Scientist: The target is a bacterial recombinase, or possibly one domain of it.

Target sequence: MTLPLRFRPEVVGDLQAGADWYDARRAGLGGEFLEECQAALDGIAKLPQQGTVQPDGLRSVRVRRFPYVIHFRIESSAIVVFAILFGGRDPSAWRDRV

Starting nanobody, numbered sequentially: QVQLQESGGGLVQAGGSLRLSCKASGITENILYYTWYRQAPGKERELVALISKRGFTVTVDSVKGRFTISRDNVQNTVYLEMNNLKPEDTAVYYCNARDSVDLADYWGQGTQVTVSS

Backbone model:
């Protein structure tokens, strides 16, 4: 039985900002960004133990084609996604979401 | 140009369910994603859920799996299924569409959801 994904509200904003940014560069590219985010999230749901593990138990997985990272934690009842951000961002950009 | 019309709001007792609809009309083939927002009196508007053109969905954890966003491409309608409603869900719910052509925003007029204890 797979754990459900749950999303901090800031993640919706992350997706909007990323999609808008890429679509402004080329019409349709925002949609491609969302598709790659979906694929990465589907992979997390199937294999939640994947990704880089930090000492505090936080995990990350890279989005294909785009320099974005999905940050998540595995909890007993859910996989909690708290950020989908450009990979060069300082951890302070999402620290308060944990 | 896109026009959005929400419906399905109303008064419901705590624990009840509502299904909100957002009917999109006009030139909808270029919509990048739809978003549901809500705004309680005296509070900032907050994000609830997003659905992309191809059906990718995200729903915020503050609704803890009680809300589901979906779409019907034939009817050009986006839904928000709300279950196990609580008084804190009381708000005006707005549908938003982001058009990929100019990244223009289109908003519905909102539909009131009131959850009584």
């Amino acid at each position: 039985m797979t754990l459900p994904l749950r999303f901090r509200p800031e993640v919706v904003g992350d997706l909007q900002a990323g999609a808008d940014w890429y679509d402004a560069r080329r019409a349709g590219l925002g949609g491609e960004f969302l598709e790659e985010c979906q694929a990465a999230l589907d992979g997390i749901a199937k294999l939640p133990q994947q990704g880089t593990v930090q000492p505090d138990g936080l995990r990350s997985v890279r989005v294909r084609r785009f320099p974005y990272v999905i940050h998540f934690r595995i909890e007993s009842s859910a996989i909690v996604v708290f950020a989908i951000l450009f990979g060069g961002r300082d951890p302070s950009a999402w620290r308060d979401r944990v | 140009q896109v026009q959005l019309q929400e419906s399905g709001g109303g008064l419901v007792q705590a624990g009840g369910s509502l299904r909100l609809s957002c009917k999109a009309s006009g030139i909808t083939e270029n919509i990048l994603y739809y978003t549901w927002y809500r705004q309680a009196p005296g509070k900032e508007r907050e994000l609830v859920a997003l659905i992309s053109k191809r059906g990718f969905t995200v729903t915020v954890d503050s609704v803890k799996g009680r809300f589901t966003i979906s779409r019907d491409n034939v009817q050009n309608t986006v839904y928000l299924e709300m279950n196990n409603l609580k008084p804190e869900d009381t708000a005006v719910y707005y549908c938003n569409a982001r058009d990929s052509v100019d990244l223009a925003d289109y908003w519905g007029q909102g539909t009131q959801v009131t959850v009584s204890s």

Colleague: Every structure and binding outcome here is a prediction from modelled complexes, not a measurement.

Scientist: What does T35M/S100N do?

Colleague: It is predicted to destabilize the complex severely, leaving no reliable binding arrangement. Originally, the binder's Thr35 in CDR1 hydrogen-bonds to target Gln16, while its Ser100 in CDR3 grazes target Asp23. Methionine lacks threonine's hydroxyl, which may matter, but the two effects can't be separated.

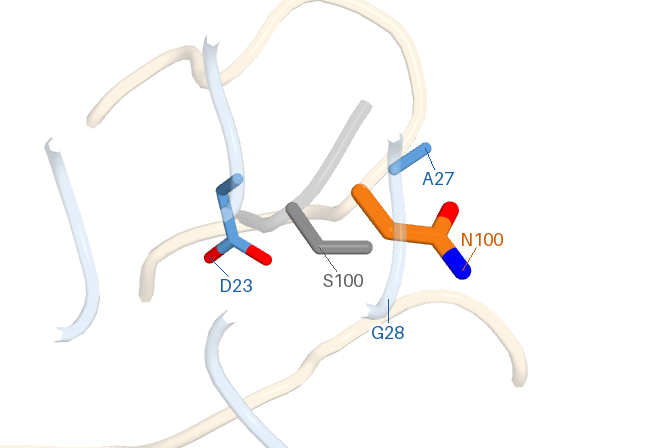
S100N near target Asp23, Ala27 and Gly28, with the old side chain gray, the new one orange and target residues blue. Throughout, dashed lines are the polar contacts of just the one model drawn; the text goes by what most predictions agree on, which may be fewer bonds.

Scientist: And D105N, in CDR3?

Colleague: The modelled interface is essentially unchanged. Neither side chain keeps steady contact with the target, which probably explains why the charge matters little. The starting sequence remains the working design.

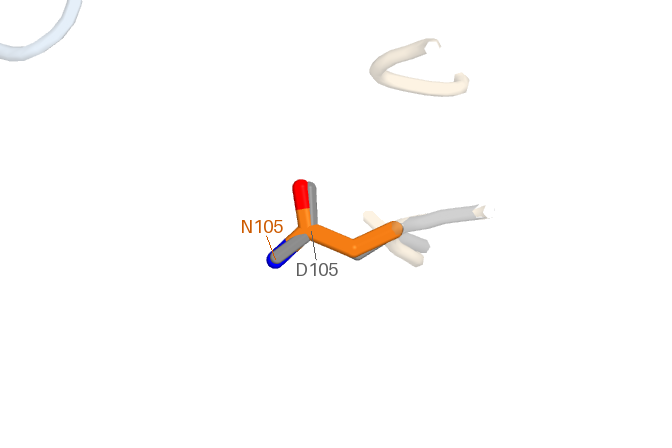
D105N, with no target residue close enough to draw.

Scientist: How about F56Y/S100R?

Colleague: The modelled interface deteriorates sharply. In CDR2, the binder's Phe56 lies against target Leu15, Leu34, Gln38 and Leu41, whereas tyrosine keeps only Gln38 and Leu41. Its hydroxyl may suit this largely nonpolar patch poorly. The new Arg100 forms a salt bridge with target Asp23, yet the pair still loses.

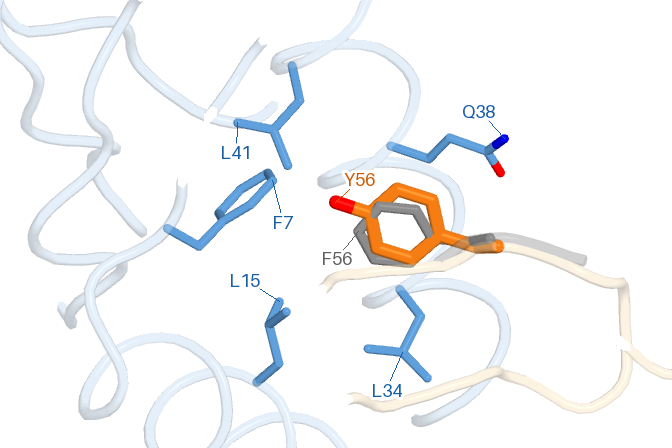
F56Y among target Phe7, Leu15, Leu34, Gln38 and Leu41.

Scientist: What happens with Y33M/L103P?

Colleague: Strong destabilization is predicted, and the binder's placement becomes uncertain. Its Tyr33 normally covers target Gln16, Ala19 and Asp20, hydrogen-bonding to the last, while its Leu103 in CDR3 meets target Asp20 and Ala24. Methionine can't reproduce that bond, and proline may distort the loop.

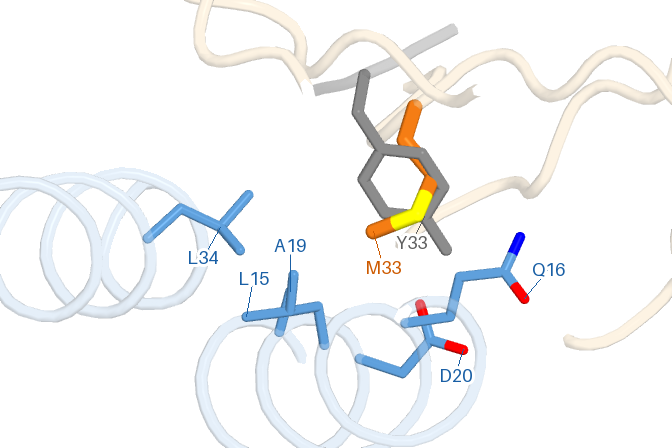
Y33M beside target Leu15, Gln16, Ala19, Asp20 and Leu34.

Scientist: And R54G, in CDR2?

Colleague: That is predicted to stabilize the complex, so it joins the working design. The binder's arginine rests against target Glu35, while glycine makes no lasting contact. The contacts don't explain the gain; perhaps glycine lets the loop turn more comfortably.

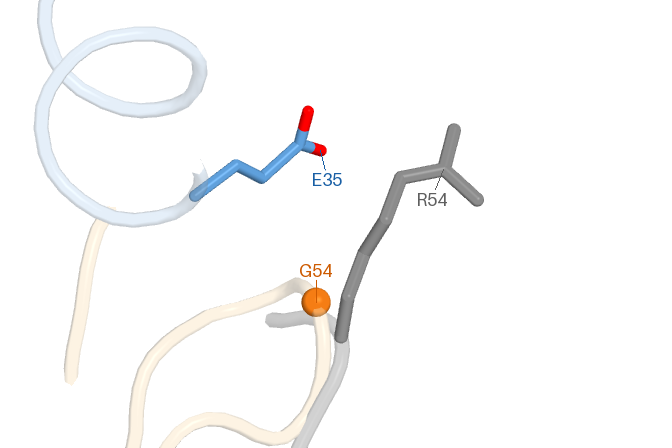
R54G near target Glu35.

Scientist: What about S100F/L103A?

Colleague: The modelled interface deteriorates badly. The binder's Phe100 reaches target Asp23 and Ala27, but its Ala103 gives up leucine's contacts with target Asp20 and Ala24. Either the lost packing or an aromatic ring beside a carboxylate could be costly.

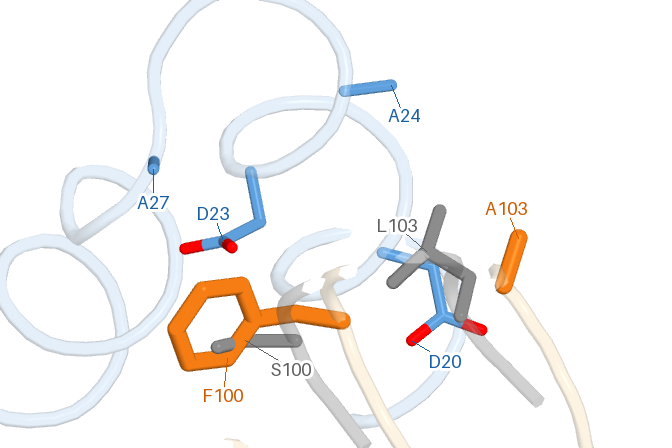
S100F/L103A with target Asp20, Asp23, Ala24 and Ala27.

Scientist: How does L32I/S52G fare?

Colleague: It is predicted to destabilize the complex. The binder's Leu32 in CDR1 spans target Ala19, Asp23 and Gly30, but isoleucine, branching nearer the backbone, retains only Asp23. In CDR2, replacing Ser52 with glycine leaves just a faint contact with target Leu34. Both substitutions appear to loosen the fit.

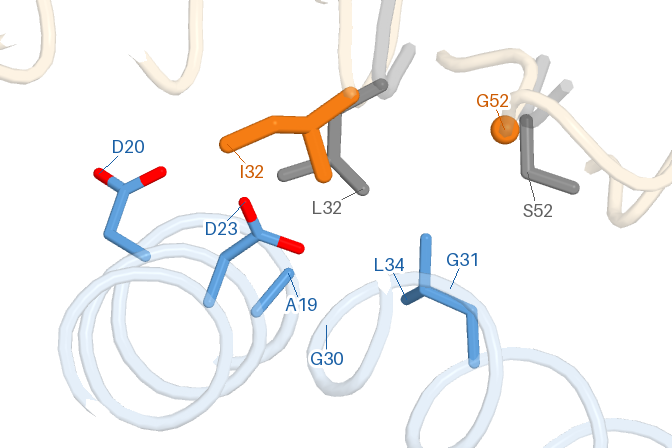
L32I/S52G with target Ala19, Asp20, Asp23, Gly30, Gly31 and Leu34.

Scientist: And L50Q/F56Y?

Colleague: A large destabilization is predicted, with no trustworthy placement of the binder. Its Leu50 in CDR2 normally sits against target Val12, and its Phe56 against the leucine patch. Both substitutions put polar groups on nonpolar surfaces, a plausible cause.

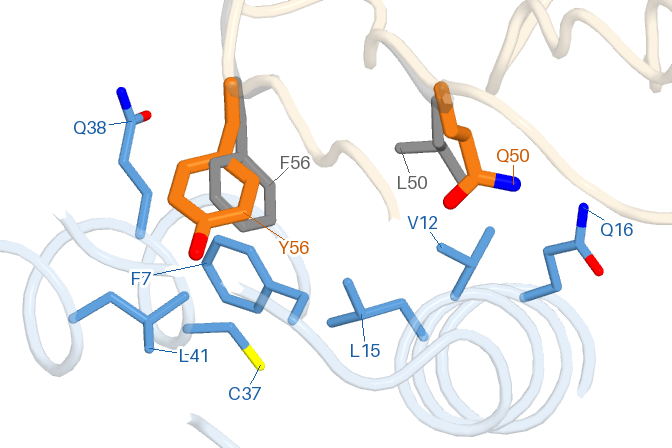
L50Q/F56Y laid onto the earlier design's pose, near target Val12, Leu15, Gln38 and Leu41.

Scientist: What does L32Y/Y33M do?

Colleague: The modelled interface deteriorates steeply. The binder's new Tyr32 takes over the hydrogen bond to target Asp20 but misses Gly30. Its Met33 touches target Gln16 and Leu34, abandoning Ala19 and Asp20. Moving the tyrosine along by one position apparently doesn't replace the original arrangement.

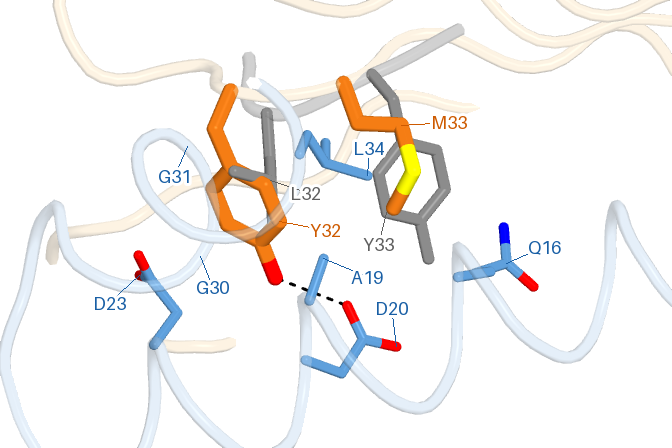
L32Y/Y33M near target Gln16, Ala19, Asp20, Asp23 and Leu34.

Scientist: And S100A alone?

Colleague: It is predicted to destabilize the complex. Like serine, alanine only brushes target Asp23. Elsewhere, the binder's Leu50 gains contact with target Gln16 and its Asp61 loses target Arg8, but these shifts offer no clear explanation.

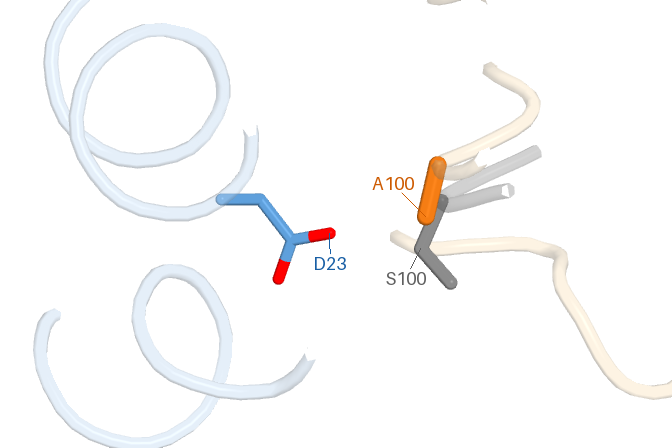
S100A beside target Asp23.

Scientist: What about T35V?

Colleague: The modelled interface deteriorates greatly. Valine has nearly threonine's shape, with a methyl replacing the hydroxyl, and the hydrogen bond to target Gln16 dwindles to a marginal contact. That suggests the hydroxyl is what counts here, and fits the earlier result with methionine.

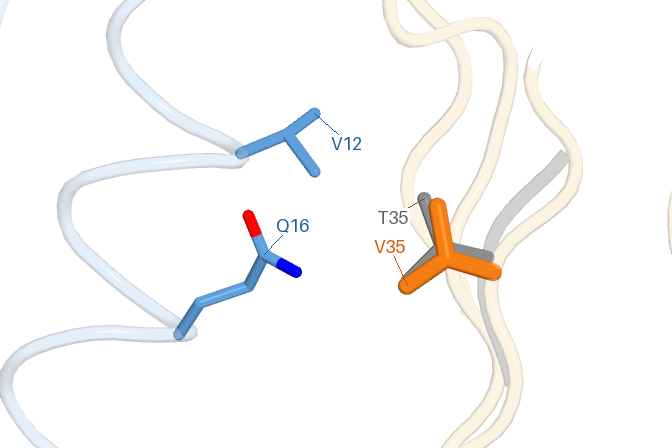
T35V near target Val12 and Gln16.

Scientist: How does F56N/L103K come out?

Colleague: It is predicted to destabilize the complex heavily, and the binder shifts position. Its Asn56 meets target Gly31 and Leu34 and hydrogen-bonds to Glu35, leaving Leu15, Gln38 and Leu41. Its Lys103 finds no steady partner despite the nearby acids, and its Leu32 comes away too. Removing these hydrophobic side chains may unseat the binder.

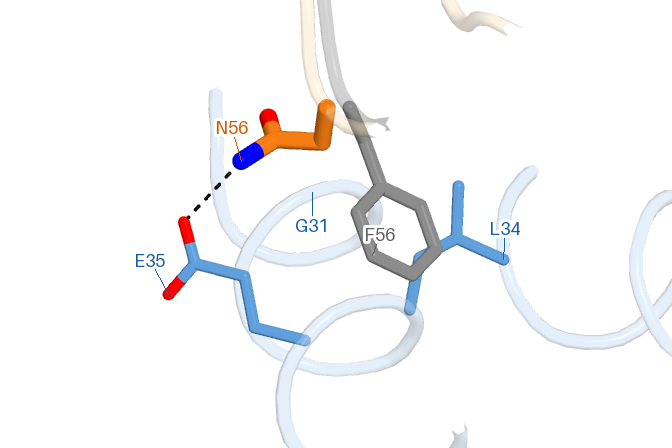
F56N with target Gly31, Leu34 and Glu35, the old binder laid onto the new pose.

Scientist: And L50A/F56L?

Colleague: Again the modelled interface deteriorates sharply. The binder's Ala50 hardly reaches target Val12, and its Leu56 keeps target Leu15 and Gln38 but loses Leu34 and Leu41. Framework Tyr37 also loses its hydrogen bond to target Gln16. Both replacements are nonpolar, so size and shape seem to matter too.

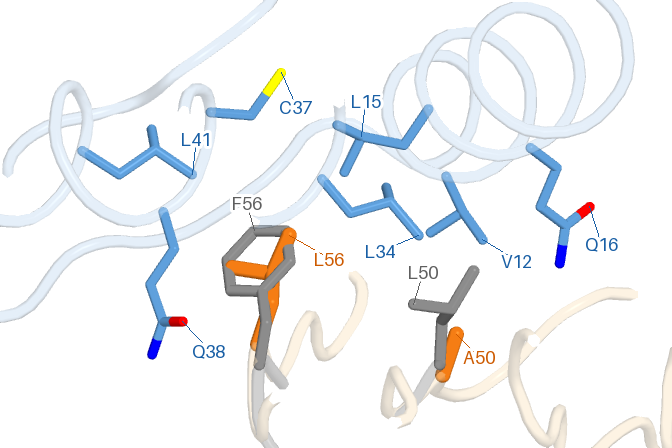
L50A/F56L near target Val12, Leu15, Leu34, Gln38 and Leu41.

Scientist: What happens with S52A/L103N?

Colleague: The pair is predicted to destabilize the complex. The binder's Ala52 only skims target Leu34, and its Asn103 loses target Ala24 while scarcely meeting Asp20. Reduced packing at either site could be responsible.

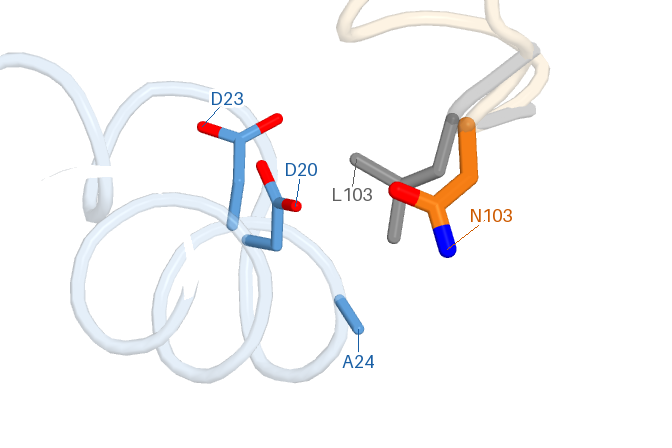
L103N beside target Asp20, Asp23 and Ala24.

Scientist: And R98D, in CDR3?

Colleague: Severe destabilization is predicted. The binder's Arg98 forms a salt bridge with target Asp20, and aspartate instead puts negative charge beside negative charge. Trading attraction for repulsion is the likely reason.

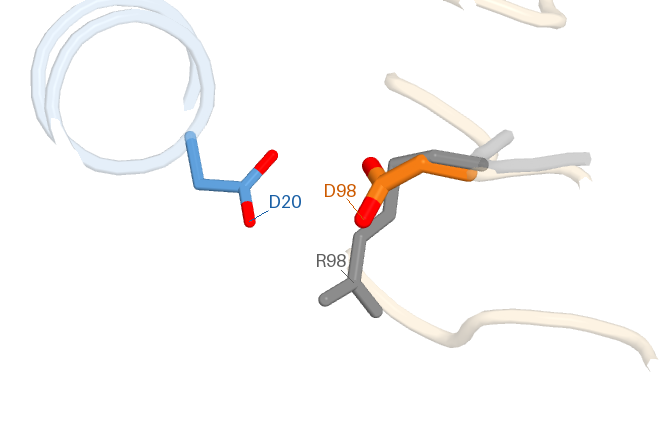
R98D next to target Asp20.

Scientist: How about L32P/Y33D?

Colleague: The modelled interface deteriorates drastically, and no dependable arrangement emerges. Proline may bend CDR1 where leucine met the target's helices. Aspartate removes the tyrosine ring and could repel target Asp20, its former hydrogen-bond partner.

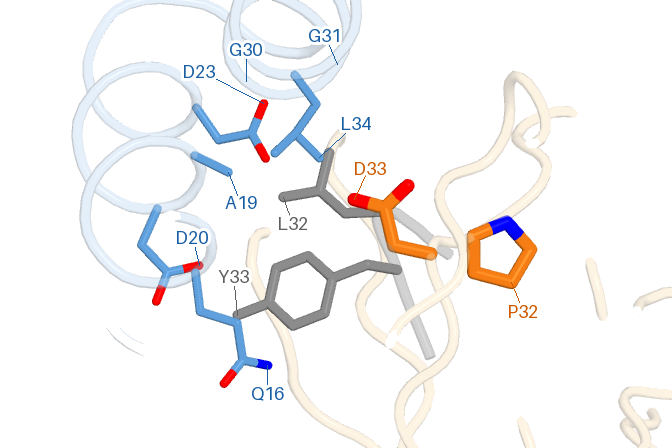
L32P/Y33D near target Gln16, Ala19, Asp20, Asp23 and Gly30.

Scientist: What does V58F do?

Colleague: It is predicted to destabilize the complex profoundly, leaving the binder's position unresolved. Its Val58 in CDR2 nestles against target Phe7 and Leu15. Phenylalanine is also hydrophobic, but probably too bulky for that space.

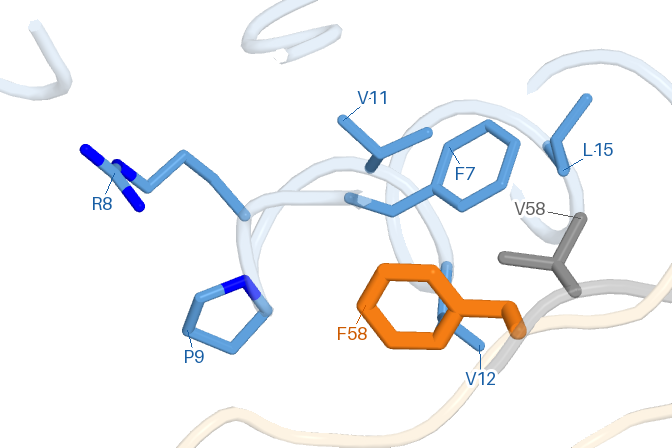
V58F among target Phe7, Pro9, Val11, Val12 and Leu15.

Scientist: And L32Y/L50Y?

Colleague: The modelled interface deteriorates greatly despite new contacts. The binder's Tyr32 leaves target Ala19 and Asp23, lying along Gly30, Gly31 and Leu34 and hydrogen-bonding to the Gly31 backbone. Its Tyr50 keeps target Val12 and adds Leu15. However, its Tyr33 loses target Ala19 and Asp20, so the larger rings may displace an important neighbour.

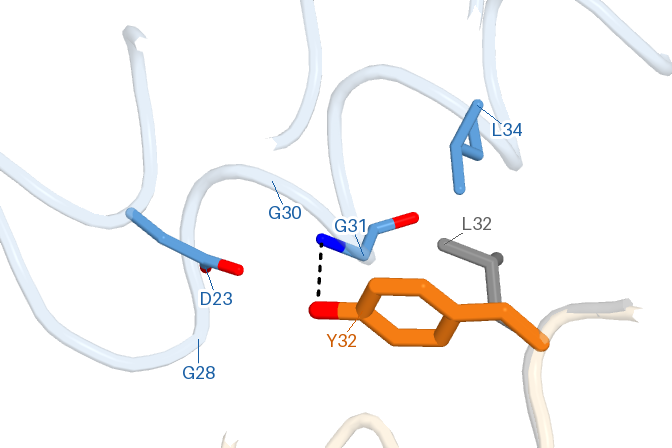
L32Y near target Asp23, Gly30, Gly31 and Leu34, the old binder laid onto the new pose.

Scientist: What about L32Q/S100A?

Colleague: This variant is predicted to stabilize the complex and becomes the working design. The binder's Gln32 gives up leucine's contacts with target Ala19 and Gly30, but hydrogen-bonds to both Asp23 and the Gly31 backbone. Its Ala100 and Leu103 now rest against target Asp23. Since S100A alone is unfavorable, glutamine's amide plausibly drives the gain, although L32Q is never tested alone and the two may cooperate.

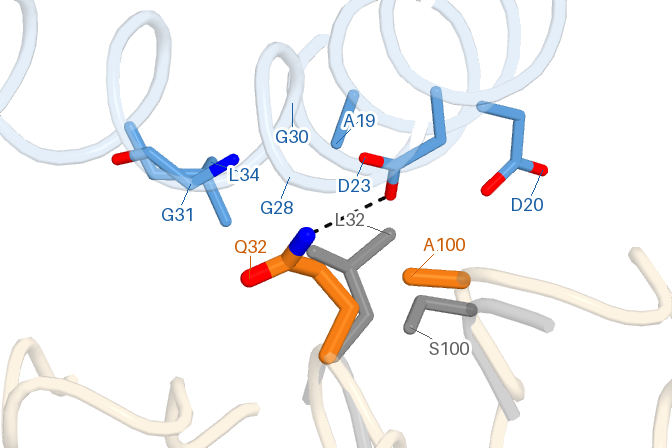
L32Q/S100A near target Ala19, Asp20, Asp23, Gly30 and Gly31.

Scientist: Which design is best overall?

Colleague: The one carrying L32Q/R54G/S100A. It is predicted to form a far more stable complex than the starting nanobody, with a confidently modelled interface.

Final sequence: QVQLQESGGGLVQAGGSLRLSCKASGITENIQYYTWYRQAPGKERELVALISKGGFTVTVDSVKGRFTISRDNVQNTVYLEMNNLKPEDTAVYYCNARDAVDLADYWGQGTQVTVSS

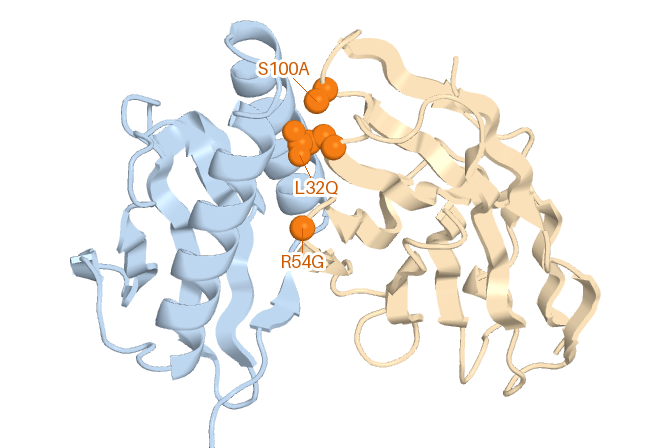
The final complex, with the target pale blue, the binder pale orange and side chains that differ from the start as orange spheres.

Scientist: So what does this target want from a binder?

Colleague: The predictions favor closely fitted hydrophobic side chains on its nonpolar surface: binder Phe56 against target Leu15, Leu34, Gln38 and Leu41, Leu50 against Val12, and a compact Val58 against Phe7 and Leu15. In the framework, binder Leu47 and Val60 meet target Val12 and Pro9, and Asp61 pairs with target Arg6 and the Phe7 backbone, though no variant probes these.

Along the target's polar helix face, they favor specific partners: hydroxyls from binder Thr35 and Tyr37 for target Gln16, binder Tyr33 and a positive Arg98 for target Asp20, and binder Gln32 bridging target Asp23 and Gly31. Alongside these, the binder does best with Gly54, Ser52 and Leu103, and with Ala100 only in the company of Gln32.

They disfavor negative charge facing target Asp20, losing the hydroxyl at binder position 35, and aromatic bulk at 58. Variants that replace binder Tyr33, Leu50, Phe56 or Leu103 all fare worse too, though each carries a second substitution. A new salt bridge or hydrogen bond is no guarantee of improvement when established contacts are lost.